Tuning a Nanobody Against Ribosomal Silencing Factor RsfS

The nanobody covers a patch of the bacterial protein RsfS made of a helical stretch rich in tyrosine and acidic residues, plus neighboring loops and strands. All structures and binding outcomes here are predictions, with no measurements behind them.

Target: MNNLDIAKAIGKAAQDKKASRLVIQDLRNRSDICDYQVVCSASSDRQTQAICSSIEEYLKKNLQVRPIAIEGKQTGHWILIDYGSVIVHVFLEEIRDYYALEDLWSDADLVHLED

Starting nanobody: QVQLQESGGGLVQAGESLRLSCAASGGTFNIHTMGWFRQAPGKEREFVASITVRNGRTYAMDFVKGRFTISRDNSKNTLYLQMNSLKPEDTAVYYCAALQILLSSRRLKVSDYWGQGTQVTVSS

The predicted pose of the binder on its target:
Amino acid sequence: MNNLDIAKAIGKAAQDKKASRLVIQDLRNRSDICDYQVVCSASSDRQTQAICSSIEEYLKKNLQVRPIAIEGKQTGHWILIDYGSVIVHVFLEEIRDYYALEDLWSDADLVHLED
Amino acid sequence: QVQLQESGGGLVQAGESLRLSCAASGGTFNIHTMGWFRQAPGKEREFVASITVRNGRTYAMDFVKGRFTISRDNSKNTLYLQMNSLKPEDTAVYYCAALQILLSSRRLKVSDYWGQGTQVTVSS
């Protein structure tokens, strides 16, 4: 199981819960933090929490992978899910627009999910 | 460390324009985004618009889209909000905000900085 497969599975699970503006960035050769960064958003804290739960359940069921840490799930405003070399951010829409984390590496290659 | 000073607020008639300014000083070299928030009496502070410092990419809420324009002058470390076609519901204290992000030891450290606010009042 490689980190690309983990990032794609995260993306699929997020889309299953109607995550908005899903972006998967390839940060290999651009950052020491992780190999892939996944950013998505939702219009309510309940939806961000649902997205987080979908990701956790899908990766556990299908890949037998668990997060190292989850931060911010209780409030649902900015949820960080740490899968080691893959980092996931689930935001409320307006908080995402202020944080603009994907713009830290605006020239990163994008990973596209298969239809 | 980062200090923000807003100016340009005031009283105007509906349909008029104002331009808000926010001067940033202190440890500004790691500022990632700057933005405007507003808080009307008895309401929660709400996001208005933001701009990324490095590449100038902007975001704005739908309720101000087409009327407000955010911009930044890199040489002066100054953020602007051009507010056109003002409505009474735009009446609020407007806050400048800056988000500092540090990449250190394989971690993101995020720090928020806020100005004291400038009052905008729009009469009908």
């Amino acid at each position: 199981m490689n980190n690309l497969d983990i990032a794609k599975a995260i993306g699929k699970a997020a889309q299953d819960k109607k995550a908005s503006r899903l972006v998967i960035q390839d940060l290999r050769n651009r950052s020491d933090i992780c190999d892939y960064q996944v950013v998505c958003s939702a219009s309510s804290d309940r939806q961000t929490q649902a997205i987080c739960s979908s990701i956790e359940e899908y990766l556990k069921k299908n890949l037998q992978v668990r997060p190292i840490a989850i931060e911010g799930k209780q409030t649902g405003h900015w949820i960080l899910i740490d899968y080691g070399s893959v980092i996931v951010h689930v935001f409320l829409e307006e908080i995402r627009d202020y944080y603009a984390l994907e713009d830290l590496w605006s020239d990163a290659d994008l990973v596209h999910l298969e239809d | 460390q980062v200090q923000l000073q807003e100016s340009g607020g005031g009283l105007v008639q509906a349909g008029e324009s104002l331009r808000l300014s926010c001067a940033a000083s202190g440890g500004t070299f790691n500022i990632h985004t700057m933005g405007w928030f507003r808080q009307a009496p008895g309401k929660e502070r709400e996001f208005v618009a933001s701009i990324t410092v490095r590449n100038g990419r902007t975001y704005a809420m739908d309720f101000v889209k087409g009327r407000f324009t955010i911009s930044r002058d890199n040489s002066k470390n100054t953020l602007y909000l051009q507010m056109n076609s003002l409505k009474p519901e735009d009446t609020a204290v407007y806050y400048c905000a800056a988000l500092q992000i540090l990449l250190s030891s394989r971690r993101l450290k995020v720090s928020d900085y806020w100005g004291q606010g400038t009052q905008v009042t729009v009469s009908s």

Numbering is sequential along each chain, and residues belong to the nanobody unless attributed to the target. Each round is compared with the current lead, initially the starting nanobody, and mutations are dropped unless noted.

Round 1. Problem: What is the predicted binding outcome of H32->R? Solution: A large reduction. In CDR1, H32 hydrogen-bonds to the backbone of target Y99 and A100 and rests against target D103 and L104. The variant cannot be placed reliably, suggesting that long, flexible arginine cannot replace the compact ring.

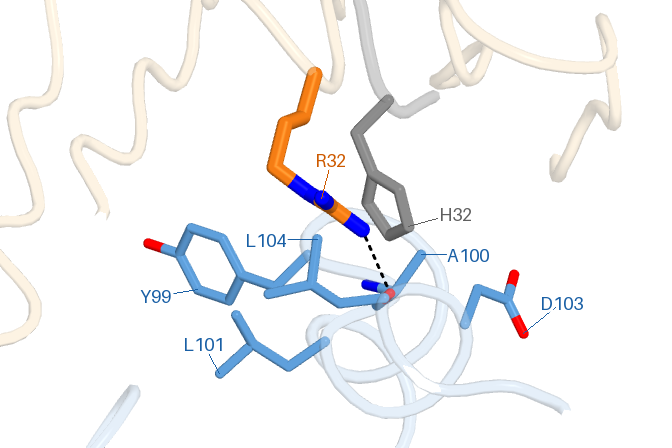
H32->R near target Y99, A100, D103 and L104, with the old side chain gray, the new one orange and target residues blue. Throughout, dashed lines are the polar contacts of just the one model drawn; a bond that most other predictions lack is treated as absent in the text.

Round 2. Problem: Briefly, what does S50->V do to modelled binding? Solution: Essentially nothing. Valine keeps this CDR2 position against target Y98 but gives up serine's hydrogen bond to the target D97 backbone. Y59 also loses its bond to target D103. Nonpolar packing may compensate.

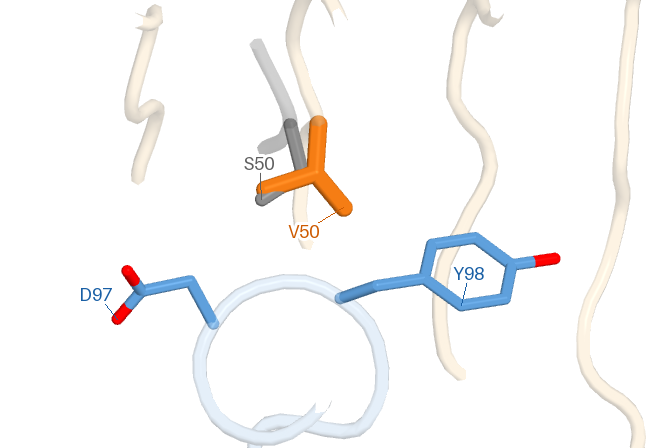
S50->V beside target D97 and Y98.

Round 3. Problem: Do T52->I and R57->P in CDR2 improve the predicted fit? Solution: No, it worsens greatly. T52 lies against target D103, and R57 forms a salt bridge with it. No dependable complex emerges. Proline removes the charge and constrains the backbone, though isoleucine's bulk could also contribute.

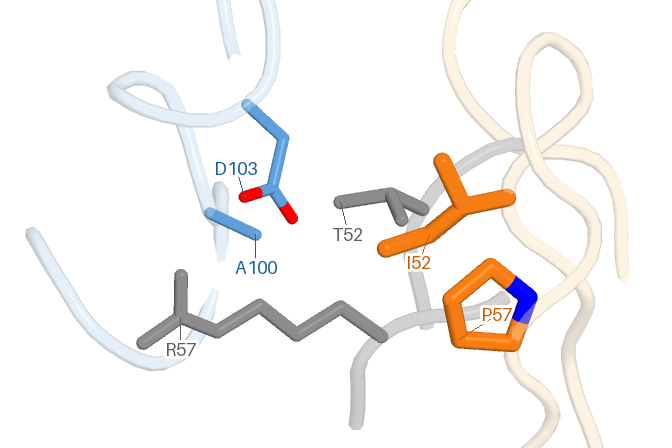
T52->I and R57->P near target A100 and D103.

Round 4. Problem: Is the R106->Q variant likely to gain or lose affinity? Solution: It is predicted to lose affinity. In CDR3, R106 lies against target D32 and hydrogen-bonds to its backbone. Shorter, neutral glutamine only grazes target I33, and T52 slips off target D103. Arginine's reach and charge probably suit this acidic spot.

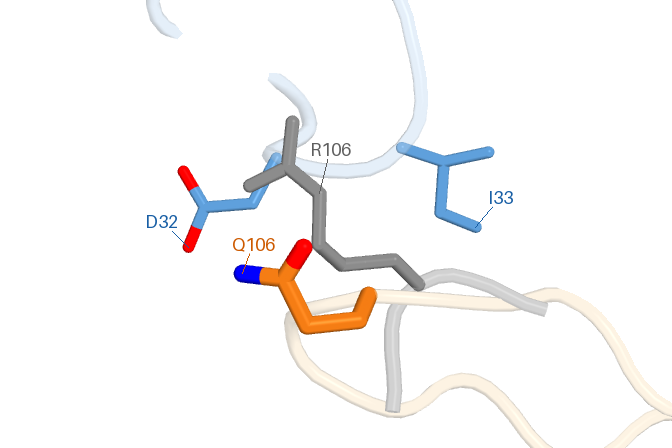
R106->Q near target D32 and I33.

Round 5. Problem: What outcome is predicted for Y59->F with A98->Y? Solution: A large reduction in binding. Y59 in CDR2 touches target D97 and A100 and hydrogen-bonds to target D103, while the A98 backbone in CDR3 bonds to target Y98. The variant's placement is uncertain. The missing hydroxyl, the added bulk or both could be responsible.

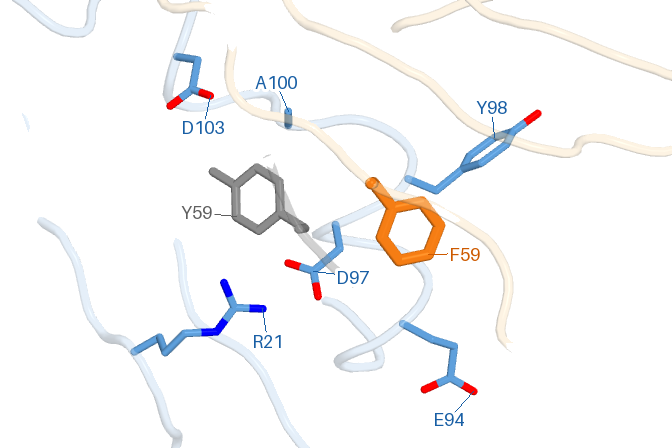
Y59->F near target D97, A100 and D103.

Round 6. Problem: In brief, how does A97->N affect modelled binding? Solution: It impairs it severely. A97, at the base of CDR3, presses its methyl group against target Y98. Asparagine yields no trustworthy complex, perhaps because a larger, polar group fits poorly against the ring.

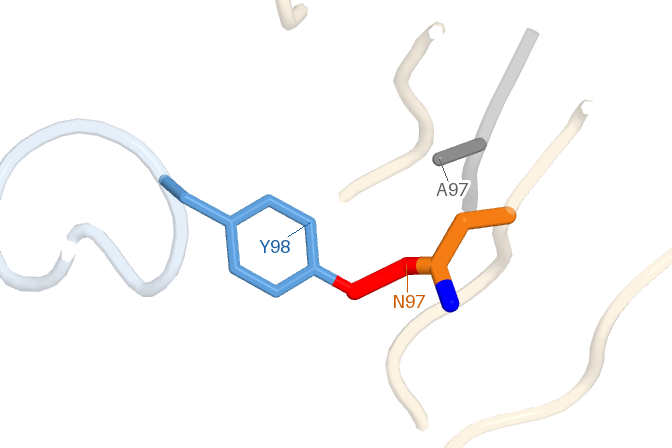
A97->N beside target Y98.

Round 7. Problem: Does S50->D improve predicted complementarity? Solution: No, it becomes far worse. Serine contacts target Y98 and the target D97 backbone, whereas the aspartate variant finds no convincing placement. Since valine is tolerated, the likely trouble is negative charge in a tight, already acidic space.

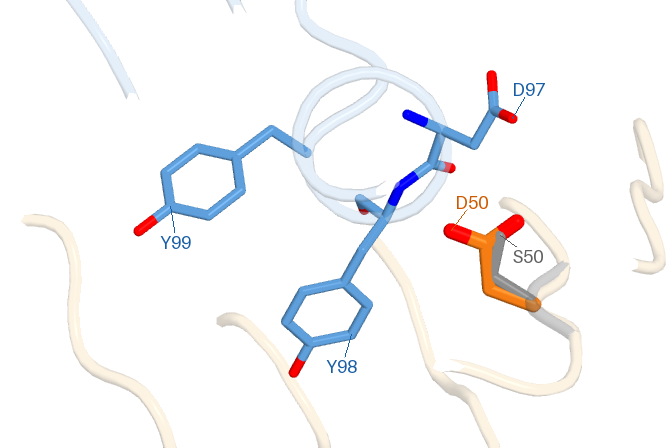
S50->D laid onto the earlier design's pose, near target D97, Y98 and Y99.

Round 8. Problem: Should D112->W gain or lose affinity? Solution: A large loss is expected. D112 in CDR3 only brushes target Y98 and Y99, yet tryptophan leaves the binding arrangement unresolved. Those light contacts do not explain the drop, though crowding is plausible.

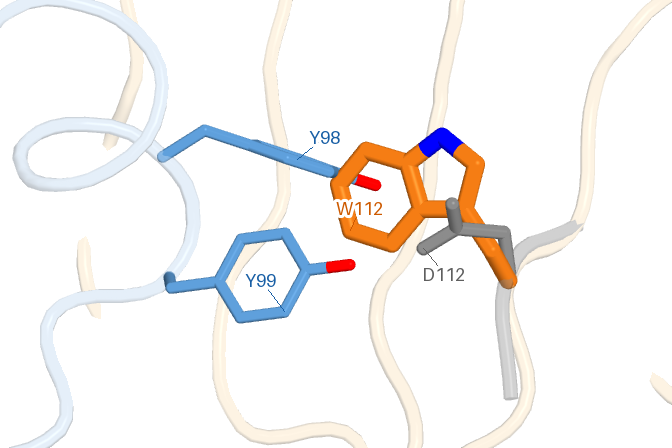
D112->W laid onto the earlier design's pose, near target Y98 and Y99.

Round 9. Problem: What is the predicted binding outcome of I101->V with D112->E? Solution: An improvement. In CDR3, valine retains isoleucine's contact with target L104. Glutamate, one carbon longer than aspartate, now lies against target Y99 and hydrogen-bonds to it. That reach may explain the gain, although neither mutation is tested alone. Both enter the current lead.

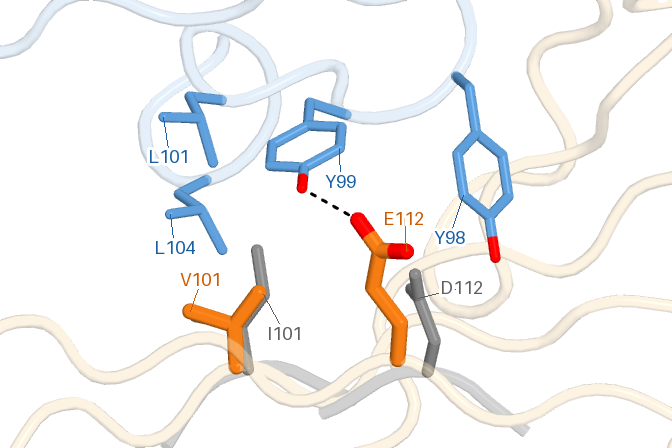
I101->V and D112->E near target Y98, Y99 and L104.

Round 10. Problem: Briefly, what do R107->K and E112->D do to modelled binding? Solution: They impair it. Aspartate falls short of the hydrogen bond to target Y99. In CDR3, lysine loses arginine's faint contact with target I33, and L108 leaves that residue too. This fits a preference for glutamate without isolating it.

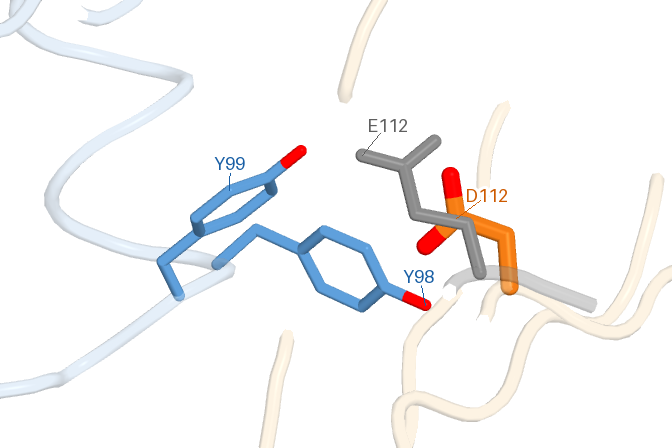
E112->D near target Y98 and Y99.

Round 11. Problem: Does R54->S improve the predicted fit? Solution: No, it is about unchanged. R54 in CDR2 hydrogen-bonds to the target D103 backbone, while serine scarcely reaches that residue. E112 also stops packing against target Y99. Neither contact seems essential.

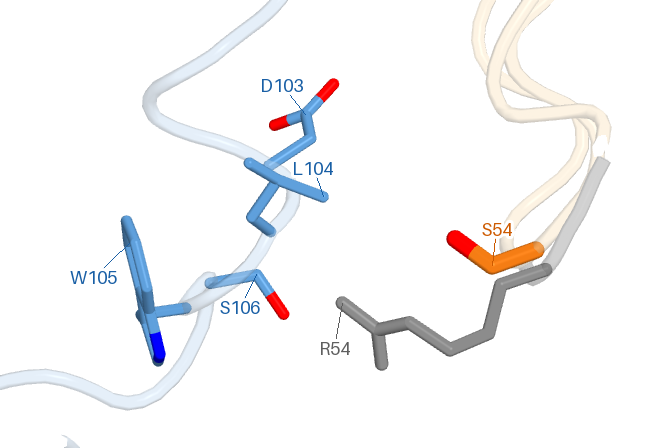
R54->S near target D103 and L104.

Round 12. Problem: Is T52->V likely to gain or lose affinity? Solution: A gain is predicted. Valine swaps threonine's hydroxyl for a methyl and still rests on target D103. N55 gains a hydrogen bond to target D103 and R107 a salt bridge to target E71, while T33 loses packing with target Y98. The nanobody may settle differently around the nonpolar group. V52 joins the current lead.

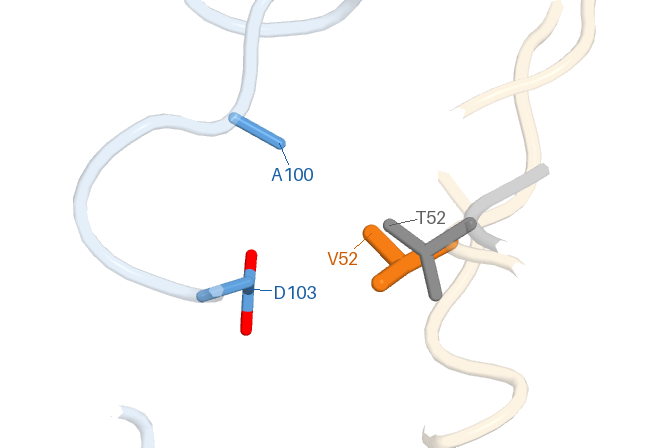
T52->V near target A100 and D103.

Round 13. Problem: What outcome is predicted for R57->K with V110->P? Solution: A large reduction in binding. Lysine preserves the salt bridge to target D103, but N55's bond there disappears. In CDR3, proline keeps valine's contact with target W78 but trades target Y99 for target L101, and L103 leaves target W105. Proline may distort the loop, though lysine could share the blame.

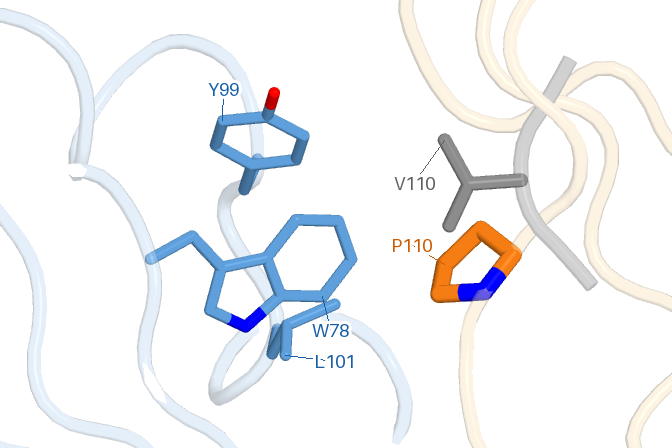
V110->P near target W78, Y99 and L101.

Round 14. Problem: In short, how do R54->S and Q100->T affect modelled binding? Solution: Hardly at all. Position 54 goes from skimming target L104 to skimming target D103, and CDR3 position 100 has no stable contact either way. R107's salt bridge to target E71 vanishes, so it appears dispensable.

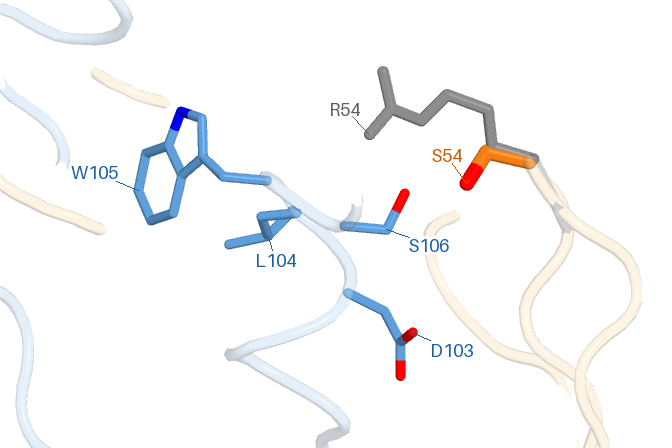
R54->S near target D103, L104 and W105.

Round 15. Problem: Do R54->G and V101->P improve predicted complementarity? Solution: No, it worsens. Glycine makes no lasting contact, and proline still touches target L104. However, L103 and L108 both leave target I33, while R107 gains contact with target L80 and D82. Altered backbone flexibility may displace CDR3's nonpolar residues.

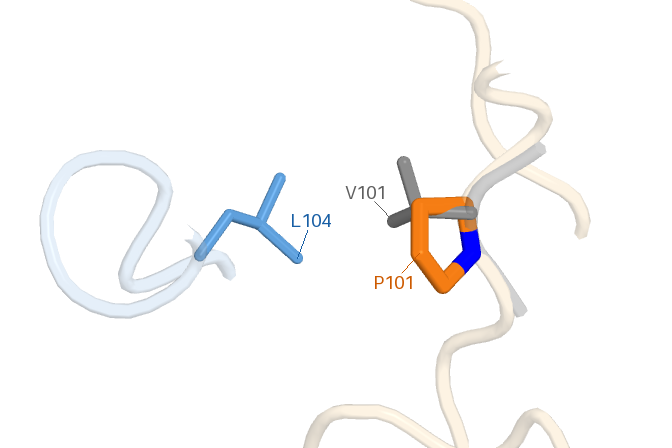
V101->P beside target L104.

Round 16. Problem: Should V52->I gain or lose affinity? Solution: A loss is expected. Isoleucine touches target A100 as well as target D103, but the bonds from N55 to target D103 and from R107 to target E71 disappear. The extra carbon seems to nudge neighbors out of place.

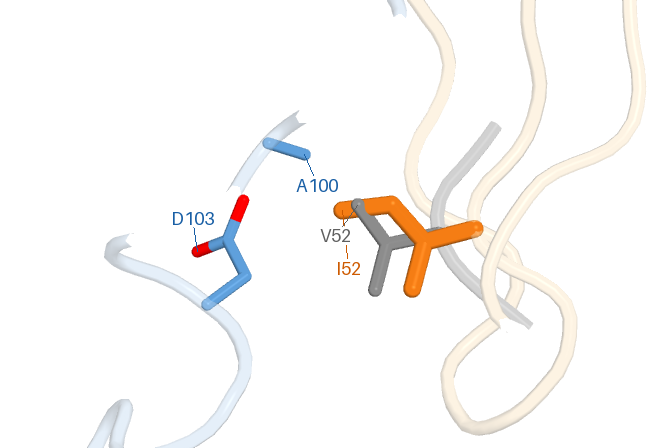
V52->I near target A100 and D103.

Round 17. Problem: What is the predicted binding outcome of R57->K with A97->I? Solution: A reduction. Lysine still pairs with target D103 and isoleucine still meets target Y98, but N55 loses its bond to target D103, as in round 13. Lysine may support that network less well, or isoleucine may crowd the tyrosine.

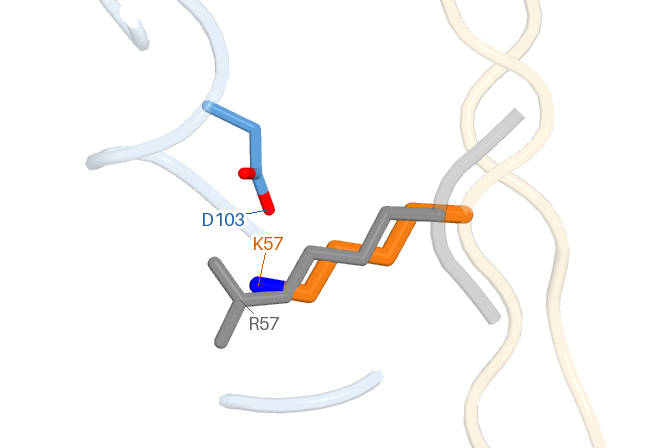
R57->K beside target D103.

Round 18. Problem: Briefly, what do Y59->F and L99->G do to modelled binding? Solution: They impair it severely. Phenylalanine touches target D97 and A100 but cannot hydrogen-bond to target D103. In CDR3, L99 packs against target Y98 and Y99 and bonds to the former through its backbone, whereas glycine keeps only a glancing contact. Either loss could matter.

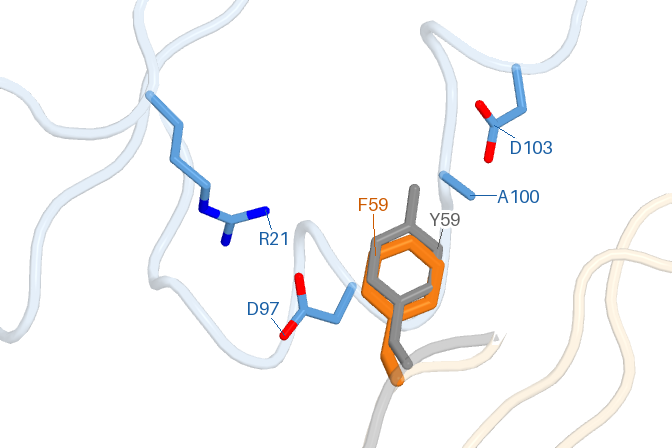
Y59->F near target D97, A100 and D103.

Round 19. Problem: Do R106->I and R107->I improve the predicted fit? Solution: No, it worsens. Position 106 loses target D32, and position 107 exchanges its salt bridge with target E71 for a light touch on target I33, which L108 leaves. Nonpolar side chains seem ill suited to these acidic partners.

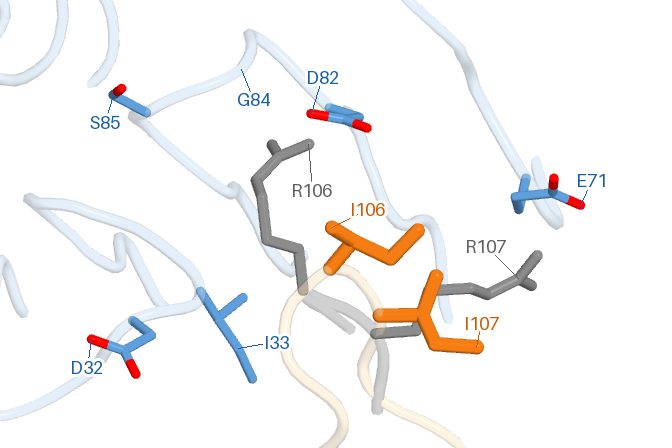
R106->I and R107->I near target D32, I33 and E71.

The best design overall comes from round 12 and carries T52->V, I101->V and D112->E. It is predicted to bind far better than the starting nanobody, with a confidently modelled interface.

Final nanobody: QVQLQESGGGLVQAGESLRLSCAASGGTFNIHTMGWFRQAPGKEREFVASIVVRNGRTYAMDFVKGRFTISRDNSKNTLYLQMNSLKPEDTAVYYCAALQVLLSSRRLKVSEYWGQGTQVTVSS

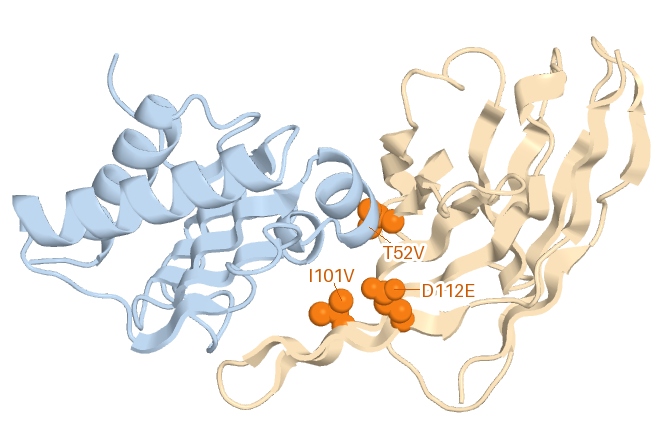
The final complex, with the target pale blue, the nanobody pale orange and the changed side chains as orange spheres.

The predictions favor a close enclosure of target Y98, built from framework F37 and F47, small A97, an uncharged residue at 50 and leucine at 99. They favor histidine at 32 against the target backbone and glutamate at 112 to reach target Y99. Around target D103, the preferred set is valine at 52 with polar partners N55, R57 and Y59.

In CDR3, the favored design sets nonpolar V101, L103, L108 and V110 against target L104, W105, I33 and W78, and keeps arginine at 106 beside target D32. Positions 54 and 100 tolerate serine and threonine, respectively. The predictions argue against negative charge at 50, extra bulk at 32, 52 or 97, and tryptophan at 112. Proline and glycine in the contact loops also look risky, although they appear only alongside other mutations.